The target is a beta/gamma crystallin 'Greek key' domain-containing protein.

Target sequence: MSQYSGKIIFYEGKCFTGRKLEVCGDCDNFQDRGFLNRVNSIRVESSAWICYDHPDFKGHQYILERGEYPDFYRWNAHNDHMGSCRPIKMHGEHYRIELFENCDFNGQCMEFCEDCPFLQGRGWNKTCVNSIRVYGDGAWVLYDEPNYRGRMYIVERGNYHSHTEWQAQNGNIQSLRRVVNYF

Starting binder sequence: QASLFLRRLERAQREFQREIRQFLRRAQAQARRKAGRSGKSRHKARQKAQKLIQMARRLRRRSNRNFARELREFQRQEEFERRRQRSRRRRHQ

Modelled complex:
Amino acid sequence: MSQYSGKIIFYEGKCFTGRKLEVCGDCDNFQDRGFLNRVNSIRVESSAWICYDHPDFKGHQYILERGEYPDFYRWNAHNDHMGSCRPIKMHGEHYRIELFENCDFNGQCMEFCEDCPFLQGRGWNKTCVNSIRVYGDGAWVLYDEPNYRGRMYIVERGNYHSHTEWQAQNGNIQSLRRVVNYF
Amino acid sequence: QASLFLRRLERAQREFQREIRQFLRRAQAQARRKAGRSGKSRHKARQKAQKLIQMARRLRRRSNRNFARELREFQRQEEFERRRQRSRRRRHQ
């Protein structure tokens, strides 16, 4: 059972209007809670959240940190579809991640303790990241474009033996940042 | 809350521009280096550095365009919110 909880509120309308769904922990299907899978604004009152456009924690991933999101463009979505969410698993503010070129922690590797908006600028001269170790307490967001743009993928403390373990279709990662949790 | 979003956006832009400038300086220095290797090896190194310079300049331009677009959208959302606040106040009076 997950010990991670918080409070997030999803709204059908923009600017926090219409019907709402309040979630405090894992929610694997918004429709099971009587909520349509259309979300146009969000309030995150506590914790940080990973939200998915399909049920069962599948599809496009969006990272929602504490704050208000009056429109889905604020979480970098292209539509209003959202079907599941859970709190991001964090244990504190010590951040350390290690990227590997090949699966199973082989090949070139590089370690980060702070945000990197441009992996190639830090000497990551490979096109792929195919395994990852996340150490410490904090979680990370991976992006397939520089400057924290493009598709997003959450990685939490543990070992990821291939890019499919963070639900990516390929190993293209060009920036990464720490998940901010204001508790 | 709107202020927090703008601060994050501005910080990300500054950090990326800093990284790109540092990367450009290194690539330009590499392109100018003439020391110590065979002509073929030196030519390949210069060619690689020029490609990195071109890529970095393209990314810098794209970052500036994206930042400008995001600021405009932020301003439009702020105006929309102000209009809604005025409408709600009139309805309650």

Every structure and outcome here is computed, so effects on binding are plausible predictions rather than measurements.

## Mutant 1

How does E15→K + E19→K + R26→F + R84→Q compare with the starting binder, the initial template?

It ranks far worse and cannot be placed reliably on the target. In the template's helix 1, E19 rests against target P117 and R122, and R26 hydrogen-bonds to the backbone of target G121. Lysine might suit target D115 near binder position 15, but at 19 it may repel R122, and phenylalanine cannot make R26's bond.

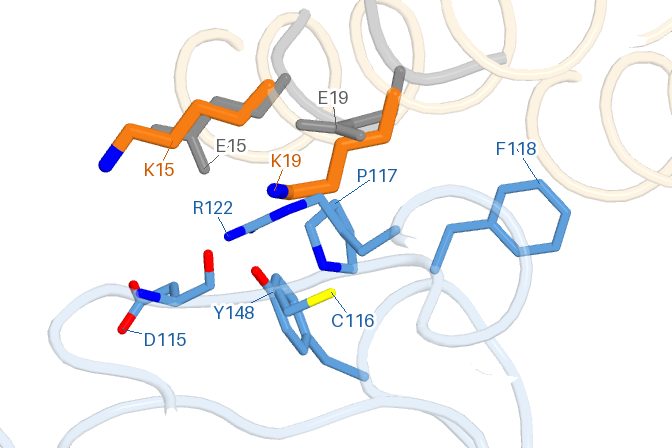
E19→K and E15→K overlaid on the template's pose, with old side chains gray, new ones orange and target residues, including D115, P117 and R122, blue. Throughout, dashed lines are the polar contacts of just the one model drawn; a bond that most other predictions lack is treated as absent in the text.

## Mutant 2

What does F23→L + L52→N + L59→N + E70→Q do?

The mutant scores far below the template, with no dependable placement. Binder F23 and L59, on different helices, both touch target F118, while E70 forms a salt bridge with target R149. Shrinking one hydrophobic side chain, making the other polar and removing the charge could each contribute.

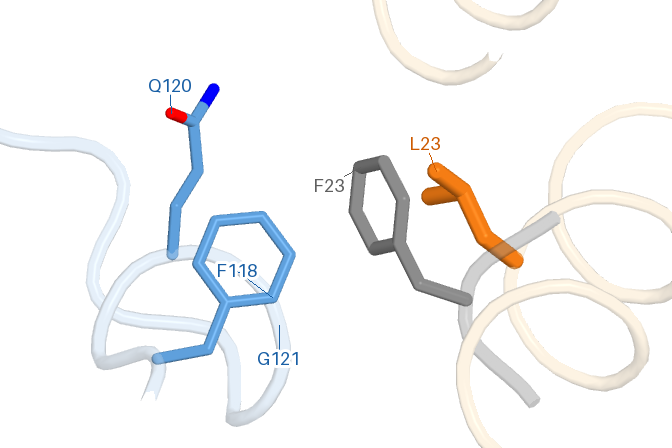
F23→L overlaid on the template's pose, beside target F118, Q120 and G121.

## Mutant 3

Is R8→Q + E15→P + F16→Y + R26→P likely to help or hurt?

It is expected to hurt badly, and the binding mode becomes uncertain. Both prolines fall in helix 1, where they probably disrupt the backbone that holds binder F16 against target P117, F118, P146 and N147.

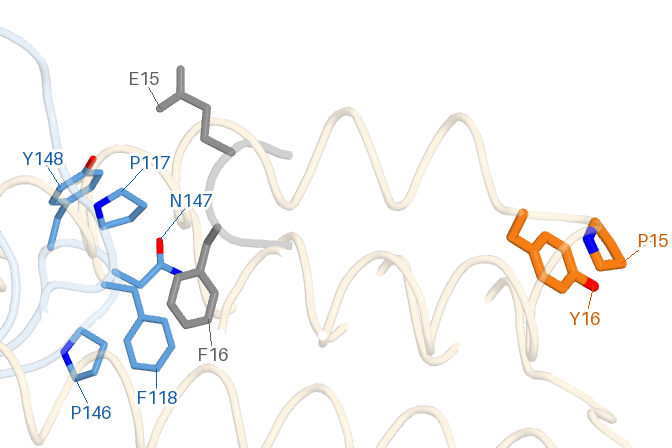
F16→Y and E15→P superimposed on the template's pose, near target P117, F118, P146 and N147.

## Mutant 4

Where does I20→A + F74→W + R76→K rank?

It ranks much lower, and no convincing complex emerges. In the template, I20 touches target F118, F74 lies against target R74, and R76 has no lasting partner. The bulkier tryptophan may fit poorly, but the three mutations are not tested separately.

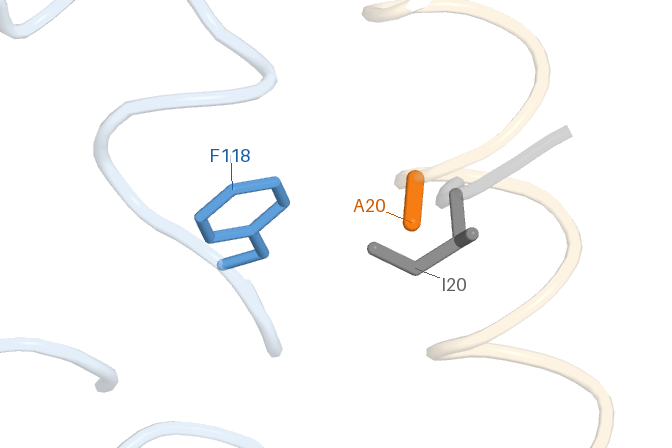
I20→A beside target F118.

## Mutant 5

How does F5→Y + I20→A + E73→Q + E81→L fare?

It ranks better and becomes the template. On helix 2, L81 settles against target C15, which glutamate only grazed, plausibly because leucine suits that nonpolar side chain. Binder Y5 keeps the contact with target R74. Binder A20 hardly reaches target F118, but E19 now touches that ring. Alanine at 20 is therefore tolerated in this combination.

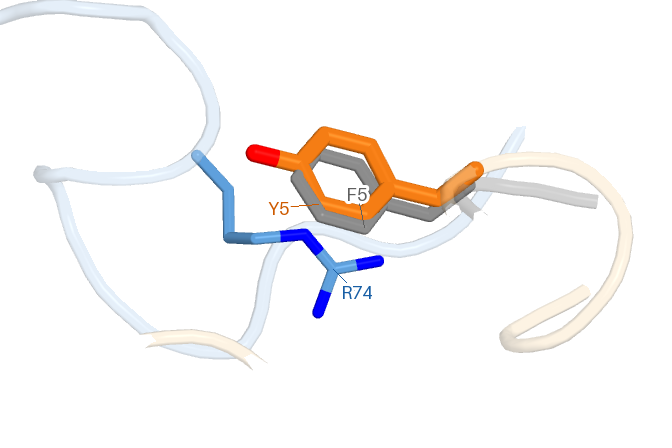
F5→Y beside target R74.

## Mutant 6

What follows from Y5→S + F23→W + F80→W?

The design scores well below the new template. Serine at binder position 5 loses target R74, suggesting that a ring lying against the arginine is useful. Binder W23 keeps target F118 and Q120 but misses G121, while W80 still meets target C15.

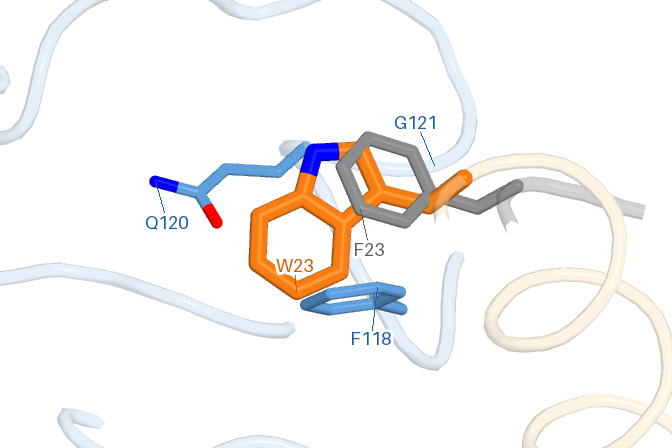
F23→W with target F118, Q120 and G121.

## Mutant 7

Does A12→S + Q13→V + E19→Q move the ranking?

It ranks far lower, with no trustworthy placement. In the template, A12 touches target Y148, and E19 touches target P117, F118 and R122. Glutamine removes a negative charge beside that arginine, and serine and valine may also destabilize helix 1.

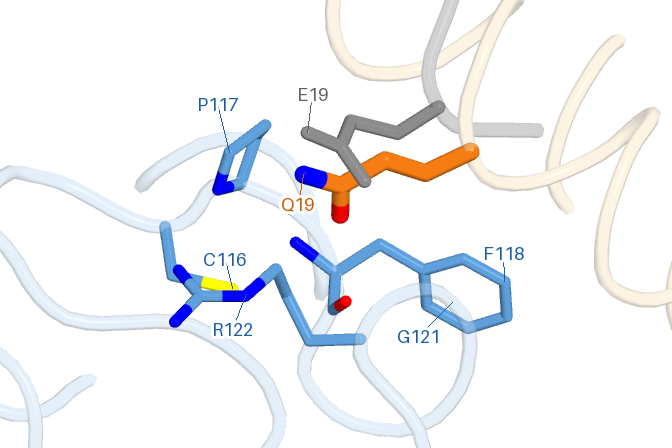
E19→Q near target P117, F118 and R122.

## Mutant 8

Does E15→R + A20→F + L81→V score above or below the template?

It scores below. Binder R15 and F20 make fuller contact with target P117 and F118, respectively, but binder F16 loses P117 and L59 loses F118. The larger side chains may be displacing their neighbors. Meanwhile, the shorter V81 only brushes target C15.

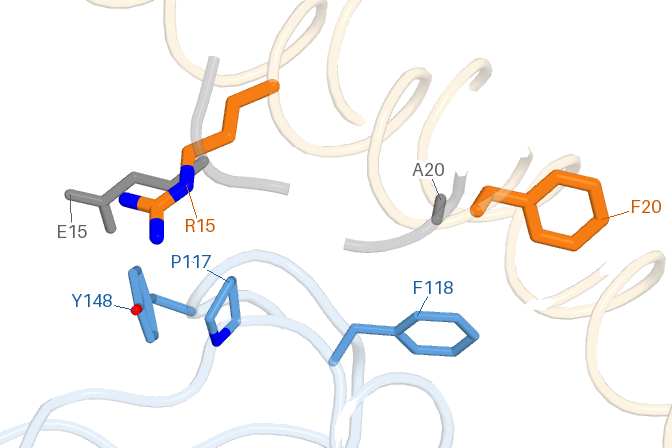
E15→R and A20→F with target P117, F118 and Y148.

## Mutant 9

What is expected of R8→K + F16→Y + E70→F?

This set is expected to hurt greatly, leaving the binder's position unresolved. Phenylalanine cannot replace the salt bridge from binder E70 to target R149. Tyrosine at 16 also brings a hydroxyl toward the largely nonpolar patch around target F118, a possible further cost.

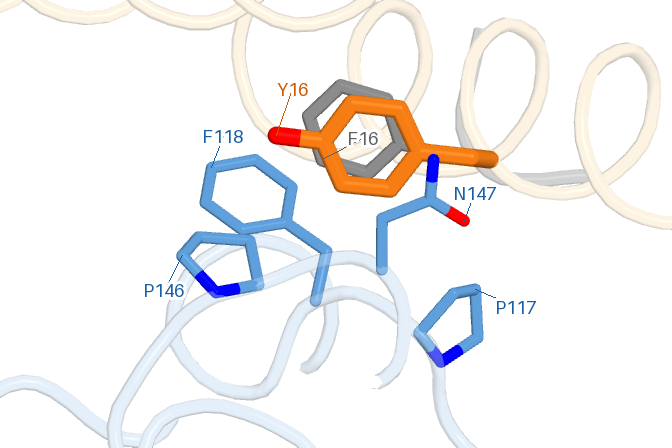
F16→Y laid over the template's pose, among target P117, F118, P146 and N147.

## Mutant 10

How do three tyrosines, F16→Y + A20→Y + F80→Y, perform?

Together they rank worse. Binder Y16 and Y80 keep the contacts their phenylalanines made, so tyrosine can fit at 16. Y20 leans on target F118, while binder L59 loses it and F23 loses target G121. As in mutant 8, a ring at 20 seems to compete with L59.

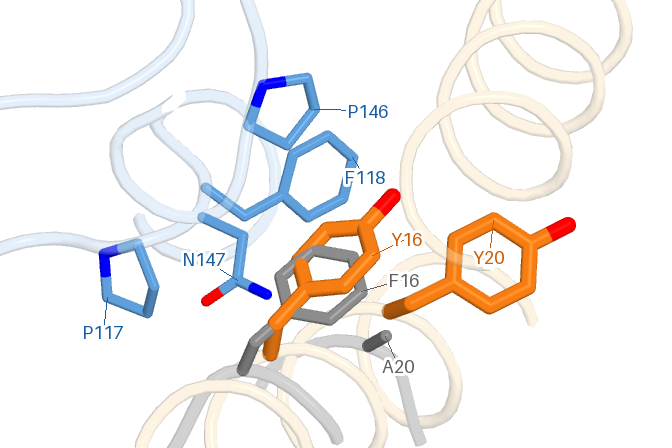
F16→Y and A20→Y with target P117, F118, P146 and N147.

## Mutant 11

What happens with A12→N + Q13→E + N66→T?

It scores above the template and takes its place. Where binder Q13 only skimmed target N147, E13 hydrogen-bonds to it and forms a salt bridge with target R149. Binder S63 gains a hydrogen bond to R149 too, while N12 and T66 preserve contacts with target Y148 and R149. The added acid is a likely contributor, though it is never tested alone.

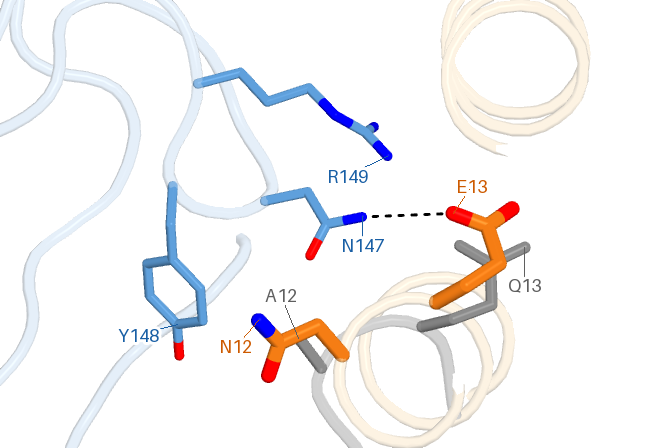
A12→N and Q13→E beside target N147, Y148 and R149.

## Mutant 12

Where does N12→W + E19→D + F80→G land?

It ranks about level, and the template stays. Binder W12 keeps target Y148 and adds R177. The shorter D19 holds target F118 but loses P117 and the R122 salt bridge, and G80 lets go of target C15. Gains may offset losses, or these contacts may matter little.

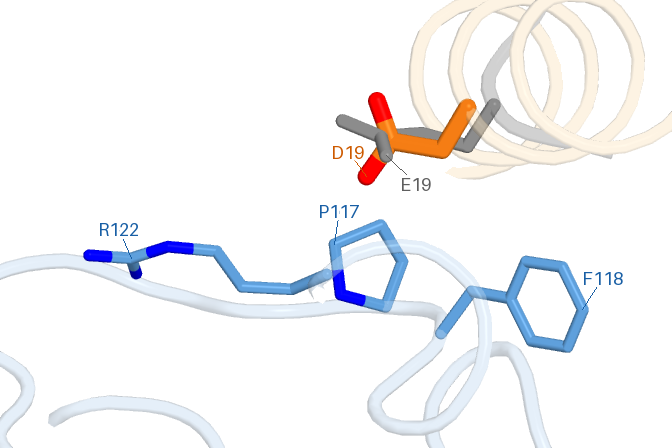
E19→D with target P117, F118 and R122.

## Mutant 13

How does Y5→D + E19→F + L59→D + Q77→H compare?

It ranks far worse, despite a new salt bridge from binder D5 to target R74. F19 gives up the bridge to target R122. Where binder L59 nestled against target F118 and P146, aspartate scarcely reaches F118, and its charge is probably unwelcome on this hydrophobic surface.

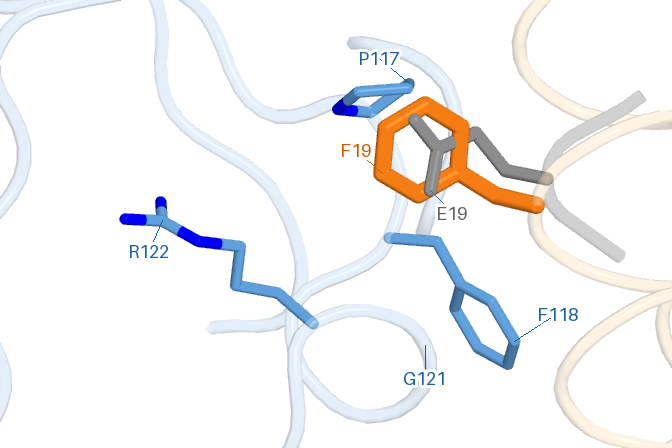
E19→F near target P117, F118, G121 and R122.

## Mutant 14

What is the effect of A20→V + F67→E + E78→A?

The mutant scores far below the template. Binder V20 still touches target F118, and position 67 remains at the fringe of target R149. The clearest loss is the salt bridge from binder E78 to target R74, though the contacts do not readily explain so large a drop.

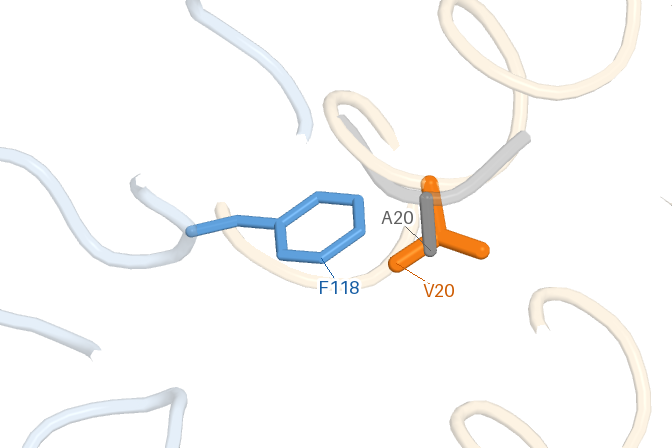
A20→V beside target F118.

## Mutant 15

Does E19→N + E70→L + F80→Y rank higher or lower?

It ranks lower. Binder N19 loses target F118 and the salt bridge to R122, L70 loses the bridge to target R149, and Y80 stays on target C15. Removing acids that face arginines is the likeliest cost.

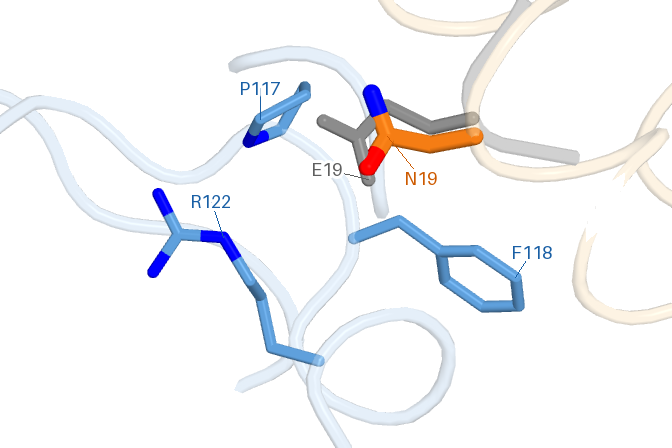
E19→N with target P117, F118 and R122.

## Mutant 16

What comes of F16→E + F23→Y + F67→M?

It is expected to hurt severely, and no reliable arrangement is found. Glutamate replaces the binder ring that sits among target P117, F118, P146 and N147. Burying a charge there is probably more disruptive than the other two mutations.

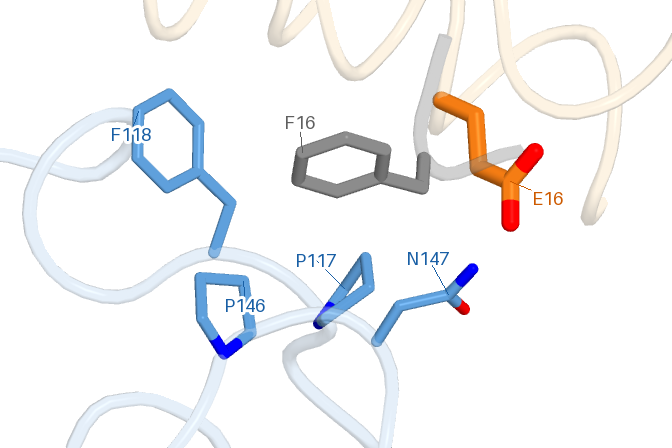
F16→E overlaid on the template's pose, among target P117, F118, P146 and N147.

## Mutant 17

How does F23→Y + R26→Q + Q73→N + Q77→T score?

It roughly ties with the template and is not carried forward. Binder Y23 retains target F118, Q120 and G121, which suggests room for a hydroxyl. Q26 drops the hydrogen bond to target G121, so that bond appears dispensable here. On helix 2, T77 hydrogen-bonds to target D71, where Q77 bonded to target R74.

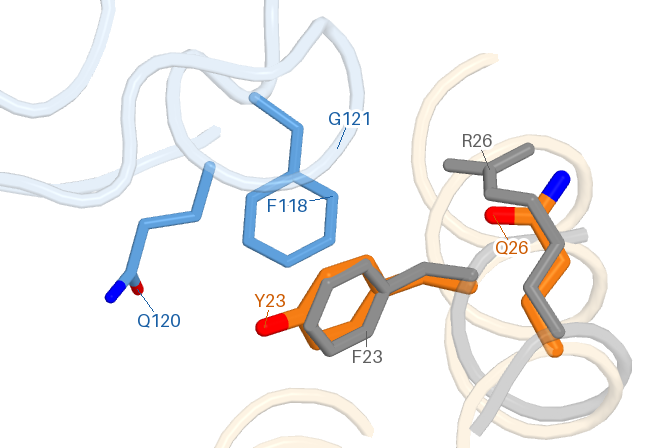
F23→Y and R26→Q with target F118, Q120 and G121.

## Mutant 18

What does F16→Y + F23→L + R26→Q + F67→R yield?

This mutant ranks much worse and has no credible placement. Both binder rings touching target F118 change at once, and R67 puts a positive charge near target R149. Y16 and Q26 each appear in mutants that still dock, so suspicion falls on L23, R67 or the combination.

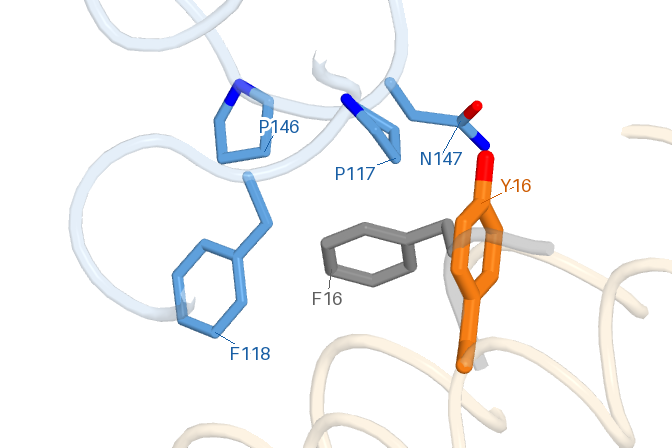
F16→Y superimposed on the template's pose, with target P117, F118, P146 and N147.

## What the target favors

The best design is mutant 11, which ranks far above the start. It carries F5→Y + I20→A + E73→Q + E81→L from mutant 5, together with A12→N + Q13→E + N66→T.

Final binder sequence: QASLYLRRLERNEREFQREARQFLRRAQAQARRKAGRSGKSRHKARQKAQKLIQMARRLRRRSNRTFARELRQFQRQEEFLRRRQRSRRRRHQ

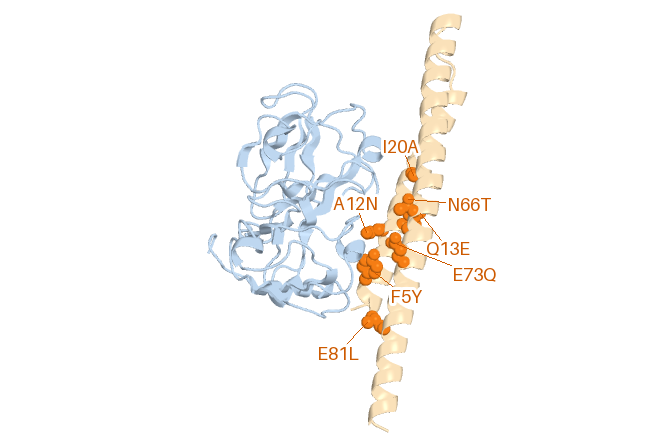
The final complex, with the target pale blue, the binder pale orange and side chains that differ from the start as orange spheres.

Because the mutations come in groups, preferences at single positions are inferences. The predictions favor a hydrophobic cluster around target P117, F118 and P146: phenylalanine at binder position 16, phenylalanine or perhaps tyrosine at 23, and leucine at 59, with a small alanine at 20 leaving them room.

Around this cluster, they favor acids facing the target's arginines, with binder E13 and E70 at R149, E19 at R122, and E78 at R74. An aromatic residue at binder position 5 also appears to suit target R74, as leucine at 81 suits target C15. Binder positions 12, 26, 73, 77 and 80 seem more forgiving.

The predictions argue against prolines in helix 1, acids at binder positions 16 and 59, rings at 20, leucine or tryptophan at 23, and neutral replacements for E19, E70 and E78.